# Fitting a helical minibinder to FliT, swap by swap

This site on the flagellar protein FliT, from a Burkholderiaceae bacterium, posed a mixed chemical problem. Its helices presented leucines, isoleucines and valines among acidic and basic side chains, so a binder had to cover nonpolar surface without stranding charges away from water. All structures and binding effects described here came from computation, and none was measured at the bench.

FliT target sequence: MPVFEDASDPGAPILGQYREIESAAAVMLQAARAGDWARVARIEHAIRELATRLDGADPLRRLDPGQRRERLRIVRRLLSIDAEVRHLADPASLQLDRLFALPRAAGGPLAGAA

Starting minibinder, 91 residues: MRERVVEEVANRYFDRLERRLKRRGRRRNPRPVKRAIRALKRWRRRFNEAAESGAPSRREIRRAMIPSELFVVAILALIDEREERRRERRR

The predicted pose of the binder on its target:
Amino acid sequence: MPVFEDASDPGAPILGQYREIESAAAVMLQAARAGDWARVARIEHAIRELATRLDGADPLRRLDPGQRRERLRIVRRLLSIDAEVRHLADPASLQLDRLFALPRAAGGPLAGAA
Amino acid sequence: MRERVVEEVANRYFDRLERRLKRRGRRRNPRPVKRAIRALKRWRRRFNEAAESGAPSRREIRRAMIPSELFVVAILALIDEREERRRERRR
């Protein structure tokens, strides 16, 4: 029995799209931490395709309050991941890490977020 | 020559992201949209400085661009959330 229950919850596909982006972003962060920038680039391309599917509709109207809260949690995690990947991608930050052998994942504000 | 083609492609990508932010952020340019556009312009400037500083590889150029897609997705989603909360309060 293929997909036959999506129509009964219009918010589930929308939330699923955010979860796909979150999952891809988490894998991209692991690739960035490992220095595998070719893999980061491939995943970014996949994220761009997923993000394009979110354009257009008014998705908040279709979400119940719990789904809306989960969407917001995902969005905040995306910003955190973006901050860390961008920090790791910064050439000046990358040189600094090598020089001092510092752990990545500072957890605070982005180096490039000024 | 190769470097100029890569730079042109990358700057078209930045232009596309900025247009997405402006389209979704409305003509009034609410504060989160303005902040997002400034952040995108800062990353664009860093990319262009890297391109001018020597001969950044395609890999280095991709690295400078990659984080901005998540940023655009997240900022647009937060703008939608703030607008919906505002509508709910005006009822």

Each trial was made on the best design up to that point, called the baseline. Target residues are labelled FliT, and all others belong to the binder.

## Trial 1: R to Y at position 24, R to L at 63, A to F at 74

R24 formed a salt bridge with FliT D55, R63 rested against FliT W37 and L94, and A74 touched FliT L79. Together the swaps were predicted to be harmful. No reliable bound arrangement emerged, so contacts offered no explanation, although phenylalanine may have been too bulky for the alanine's place.

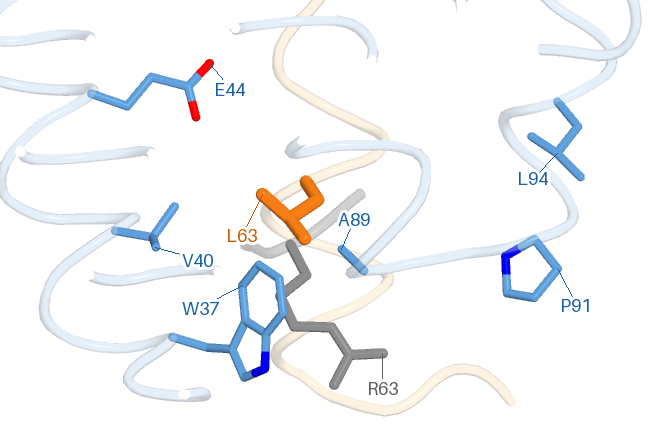
R to L at position 63 near FliT W37, A89 and L94, with the old side chain gray, the new one orange and target residues blue. Dashes in these pictures mark polar contacts in a single prediction; only those that persist from model to model count as bonds in the text.

## Trial 2: E to W at position 69, A to M at 74, A to W at 77, D to M at 80

Along helix 4, E69 lay against FliT E44 and R48, A74 met FliT L79, and D80 grazed FliT L60 and R71. A77 touched FliT V75 and made a backbone hydrogen bond to FliT R71. This set was computed to be unfavorable, and the binder could not be placed with confidence. Enlarging four side chains plausibly overcrowded the helix face.

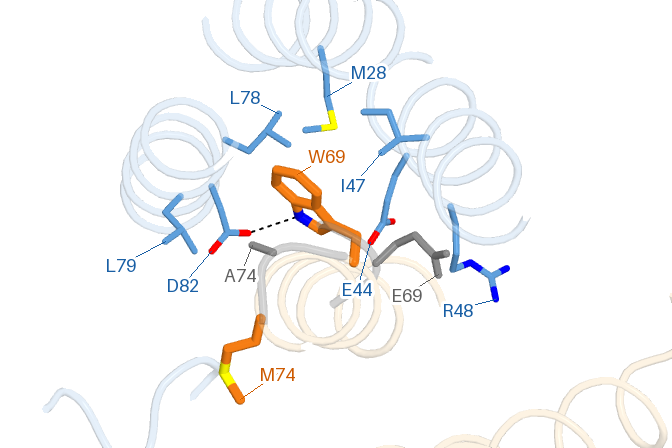
E to W at position 69 and A to M at 74, with FliT E44, R48 and L79.

## Trial 3: R to W at position 16, D to E at 80, E to R at 81, E to Y at 88

R16 sat near the like-charged FliT R48, and D80 brushed FliT L60 and R71. E81 paired with FliT R68 and R71, and E88 with FliT R68. The combination was predicted to impair binding and left the pose uncertain. Removing two acids that faced target arginines was a likely cause, though neither was tested alone.

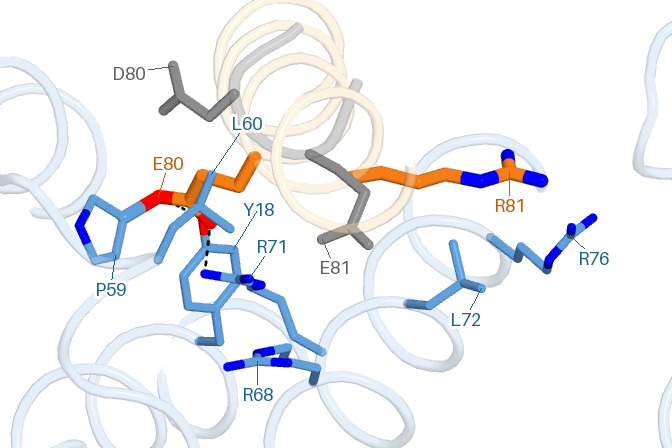
E to R at position 81 and D to E at 80, with FliT L60, R68 and R71.

## Trial 4: P to L at position 32

P32, in helix 2, had no consistent contact with the target. The swap was predicted to improve binding greatly and entered the baseline.

L32 made no lasting contact either, but the binder shifted. Y13 now met FliT R48 and R87 met FliT R61, while A77 lost its hydrogen bond to FliT R71 and E84 left FliT L60. Proline lacks the backbone NH that helices use for hydrogen bonding, so leucine may have acted indirectly by regularizing helix 2.

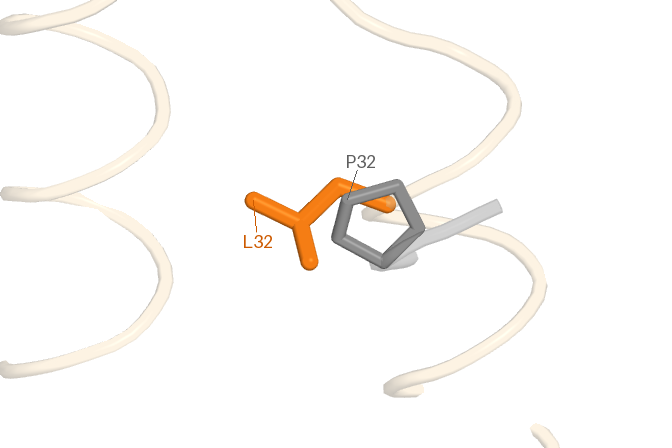
P to L at position 32, with no target residue near enough to draw.

## Trial 5: R to N at position 16, D to S at 80, R to I at 87

R16 leaned on FliT R48, D80 on FliT L60 and R87 on FliT R61. These swaps were computed to be strongly unfavorable, with no dependable pose to show why. Removing two apparent arginine repulsions gave no net benefit in this combination.

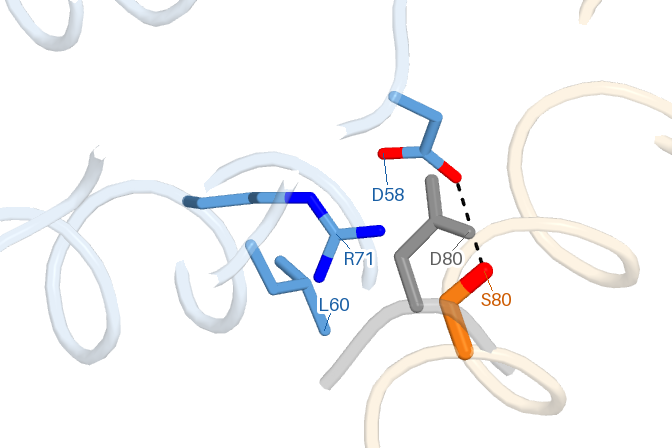
D to S at position 80, with FliT D58, L60 and R71.

## Trial 6: L to R at position 78

L78, in helix 4, made a nonpolar contact with FliT V75. Arginine here was predicted to be harmful. R78 found no regular partner, and E81 lost its salt bridge with FliT R68, although E84 regained FliT L60. A charged group was probably a poor substitute for leucine against valine.

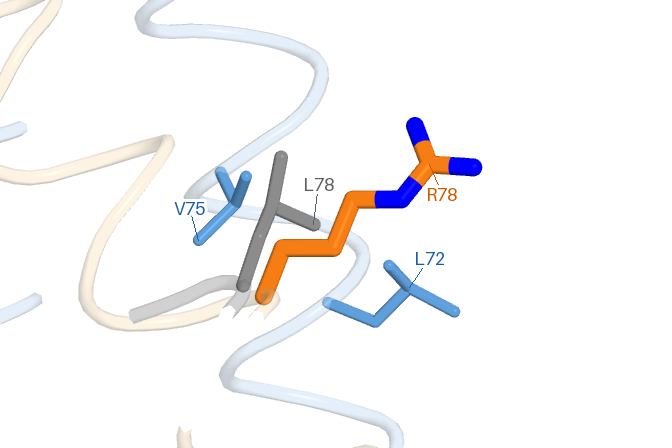
L to R at position 78, with FliT L72 and V75.

## Trial 7: R to N at position 24, W to D at 43, L to R at 76

R24 paired with FliT D55, which L76 touched lightly, and W43 in helix 2 lay against FliT R86 and L96. The swaps were predicted to impair binding severely. Without a trustworthy pose, the cost could not be divided among the removed charge, the removed ring and the two new charges.

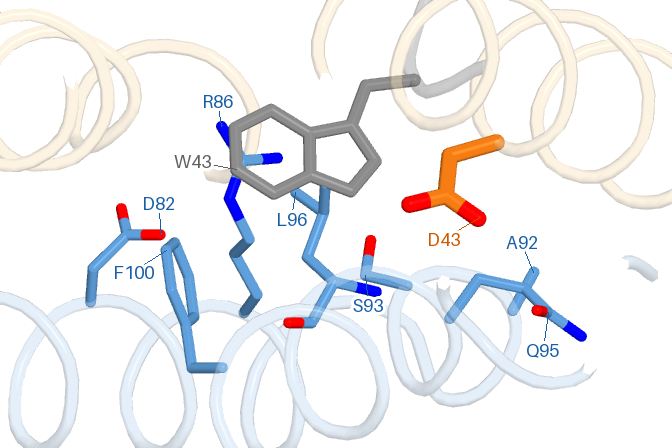
W to D at position 43, with FliT D82, R86 and L96.

## Trial 8: A to M at position 74

A74 presented its small side chain to FliT L79. Methionine was computed to be unfavorable. M74 reached FliT V75, L78, L79 and D82, but E69 lost FliT I47 and L70 lost FliT I81. The longer side chain may have propped the preceding helical turn away from the target, gaining contacts at its neighbors' expense.

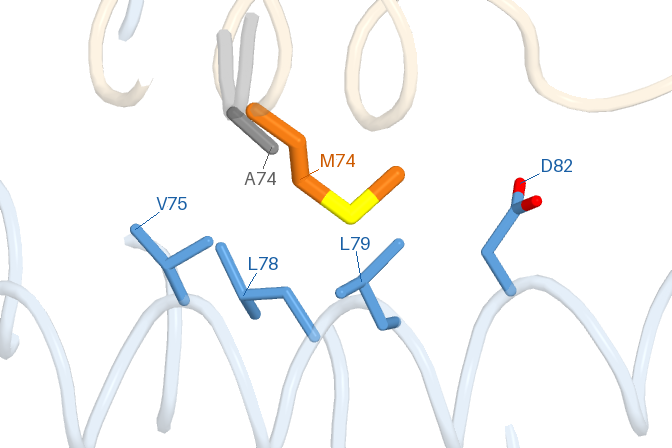
A to M at position 74, with FliT V75, L78, L79 and D82.

## Trial 9: R to Q at position 24, I to M at 66, E to D at 69

R24 bridged to FliT D55, and the loop residue I66 skimmed FliT E44. E69, close to that same acid, contacted FliT I47, R48 and A51. The trio was predicted to be harmful.

In a shifted pose, Q24 hydrogen-bonded to the backbone of FliT D55, M66 grazed FliT R86, and D69 formed a salt bridge with FliT R48. However, Y13 lost FliT E44 and R48, and P67 lost FliT V85. The losses apparently outweighed the new polar contacts.

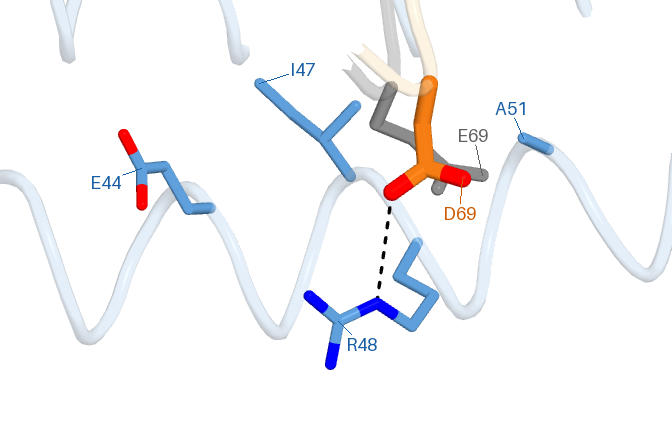
E to D at position 69, with FliT E44, I47, R48 and A51.

## Trial 10: R to E at position 16, R to A at 20, W to R at 43

R16 touched FliT R48, R20 formed a salt bridge with FliT D55, and W43 covered FliT R86 and L96. The result was computed to be unfavorable. The binder moved, leaving E16 and A20 without stable partners and R43 near the positive FliT R86. A new salt bridge from E69 to FliT R48 seemingly could not compensate.

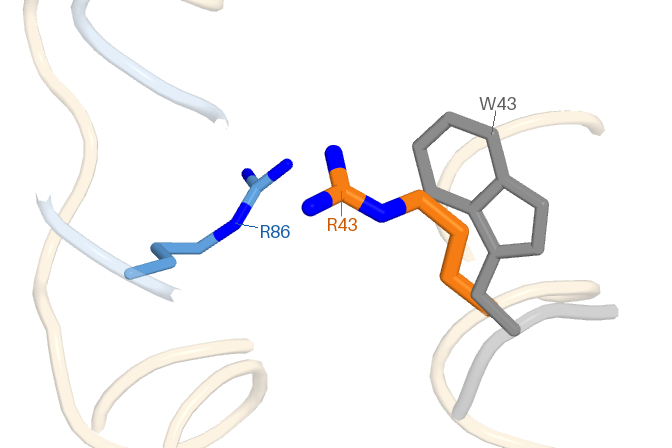
W to R at position 43 beside FliT R86, with the old binder overlaid on the new pose.

## Trial 11: R to Q at position 87

R87, late in helix 4, lay against the like-charged FliT R61. Glutamine was predicted to be harmless but no real gain, and was not kept. Q87 only brushed FliT L60. As the pose shifted, A50 gained FliT P91, while Y13 lost FliT R48 and E69 lost FliT I47. These changes may have roughly cancelled.

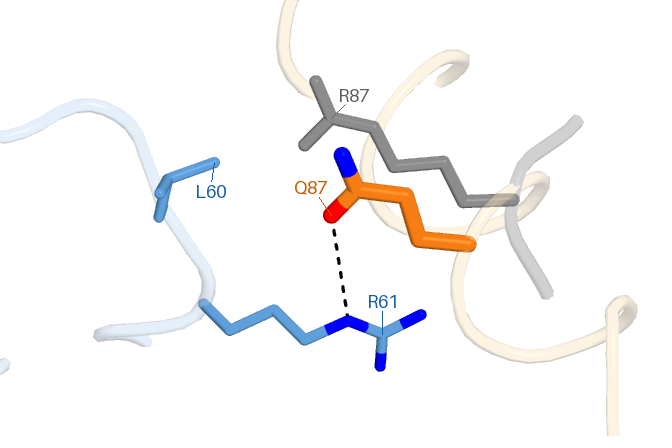
R to Q at position 87, with FliT L60 and R61.

## Trial 12: L to D at position 78

L78 still rested on FliT V75. Aspartate was predicted to be very harmful. D78 held no persistent contact, and farther along the helix E84 came off FliT R68 and R87 off FliT R61. With both charges faring poorly, the position probably needed a nonpolar side chain.

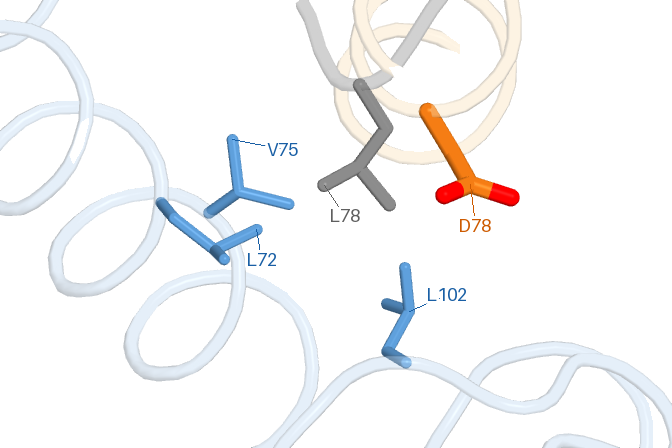
L to D at position 78, with FliT L72, V75 and L102.

## Trial 13: R to D at position 46, A to V at 74, A to Y at 77, R to A at 87

R46 had no consistent partner in this baseline. A74 touched FliT L79, A77 touched FliT Y18, and R87 touched FliT R61. The set was computed to be highly unfavorable and gave no credible pose. Crowding at the two alanine positions would fit earlier trials, but the other swaps could have contributed.

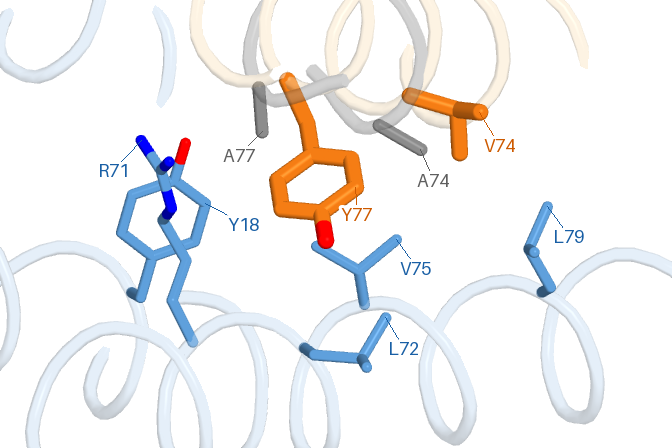
A to Y at position 77 and A to V at 74, with FliT Y18, V75 and L79.

## Trial 14: A to E at position 77

A77 sat against FliT Y18. This single swap was predicted to impair binding sharply. No well-defined complex remained to inspect, but glutamate plausibly brought too much bulk, along with a charge, into a close, largely nonpolar spot.

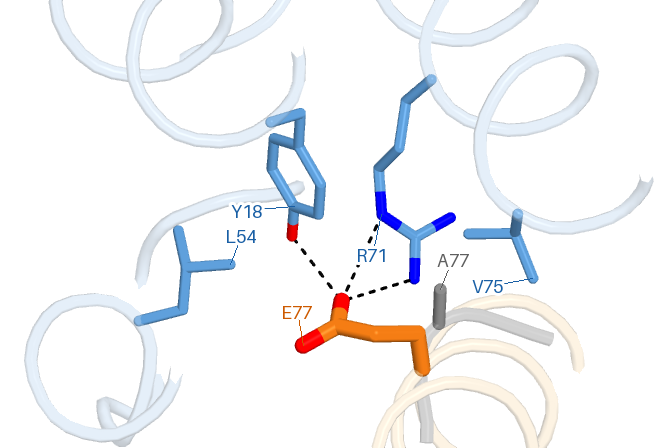
A to E at position 77, with FliT Y18, L54, R71 and V75.

## Trial 15: N to S at position 11, Y to Q at 13, A to V at 64

In helix 1, N11 had no regular target contact, while Y13 hydrogen-bonded to FliT E44 and lay against FliT R48. A64, in helix 3, just reached FliT A89. The swaps were predicted to be helpful, and all three joined the baseline.

S11 remained unengaged, Q13 grazed FliT R48, V64 grazed FliT A89, and R87 left FliT R61. These contacts did not clearly explain the gain.

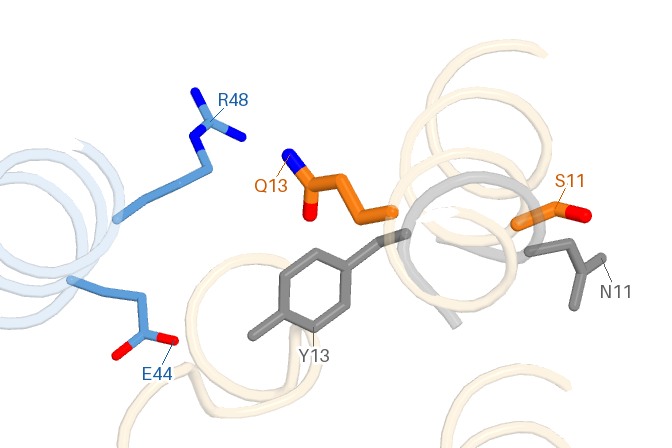
Y to Q at position 13 and N to S at 11, with FliT E44 and R48.

## Trial 16: E to T at position 69

E69 now lay against FliT E44 and R48, with a backbone hydrogen bond to the former. Threonine was computed to be strongly unfavorable. T69 kept only FliT R48, and V73 lost FliT Y18 and I21, although A77 recovered FliT R71 and V75. In this background, the swap seemingly loosened the start of helix 4.

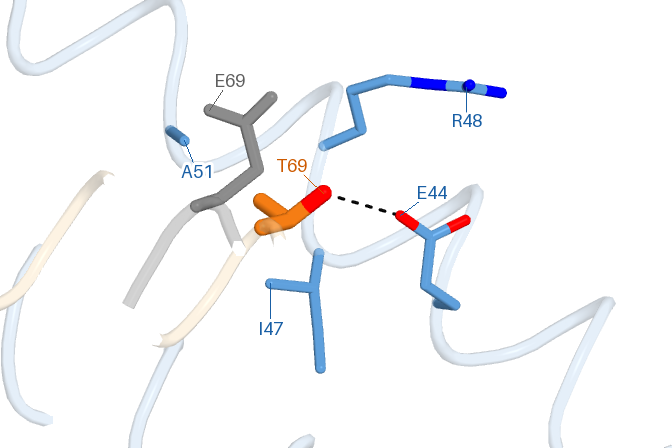
E to T at position 69, with FliT E44, I47, R48 and A51.

## Trial 17: F to Y at position 14, W to R at 43, E to T at 69, R to L at 82

F14 and R82 had no lasting target contacts. W43 rested on FliT R86, and E69 on FliT E44 and R48. The combination was predicted to improve binding, and all four swaps were kept.

R43 formed a salt bridge with FliT D82 despite the nearby FliT R86. T69 touched FliT I47 and hydrogen-bonded to FliT E44 through both backbone and side chain. I66 gained FliT R86 and P67 gained FliT E44, while L70 lost FliT D82. Y14 and L82 stayed unengaged.

A hydroxyl can donate the hydrogen bond that a carboxylate cannot. Yet T69 alone and R43 in another set had fared poorly, so the benefit probably depended on the combination.

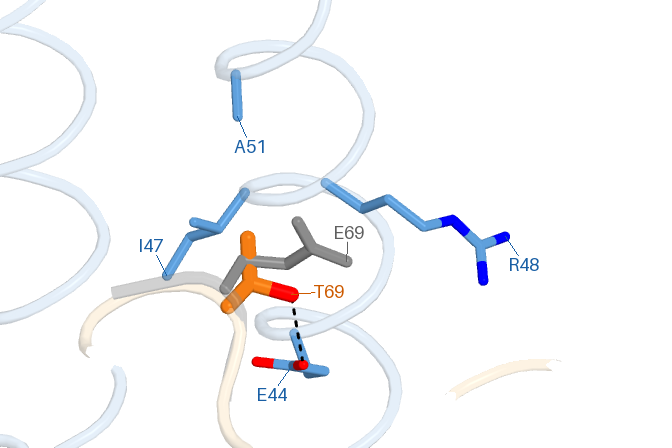
E to T at position 69, shown among FliT E44, I47, R48 and A51.

## What FliT wants from a binder

The best design came from trial 17 and was predicted to bind far better than the start. It carried S11, Q13, Y14, L32, R43, V64, T69 and L82.

Final sequence: MRERVVEEVASRQYDRLERRLKRRGRRRNPRLVKRAIRALKRRRRRFNEAAESGAPSRREIRRVMIPSTLFVVAILALIDELEERRRERRR

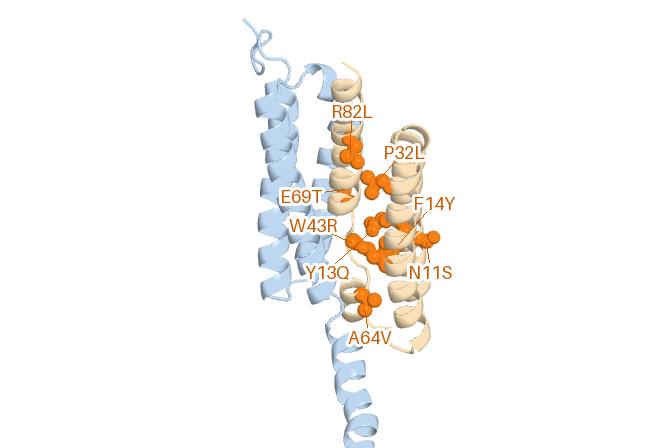
The final complex, with FliT pale blue, the binder pale orange and side chains changed from the start as orange spheres.

The predictions favored a closely fitted, nonpolar face on helix 4. L70 met FliT A25, I47 and I81, V73 and A77 met FliT Y18, A74 met FliT L79, and L78 met FliT V75. Alanine was preferred at positions 74 and 77, and leucine over either charge at 78. Just before that face, P67 covered FliT M28 and V85, while S68 and T69 hydrogen-bonded to FliT E44.

Around this core, the favored design matched charges. R20 paired with FliT D55, R43 with FliT D82 and R46 with FliT D90. D80 paired with FliT R71, and E81 and E88 with FliT R68. None of these pairs was tested in isolation.

The predictions disfavored enlarging the two alanines, charging the nonpolar face, and using threonine at 69 without its accompanying swaps. They also favored attention to the binder's own helices, since the only large gain in a single trial came from replacing a helical proline that had no consistent contact with FliT.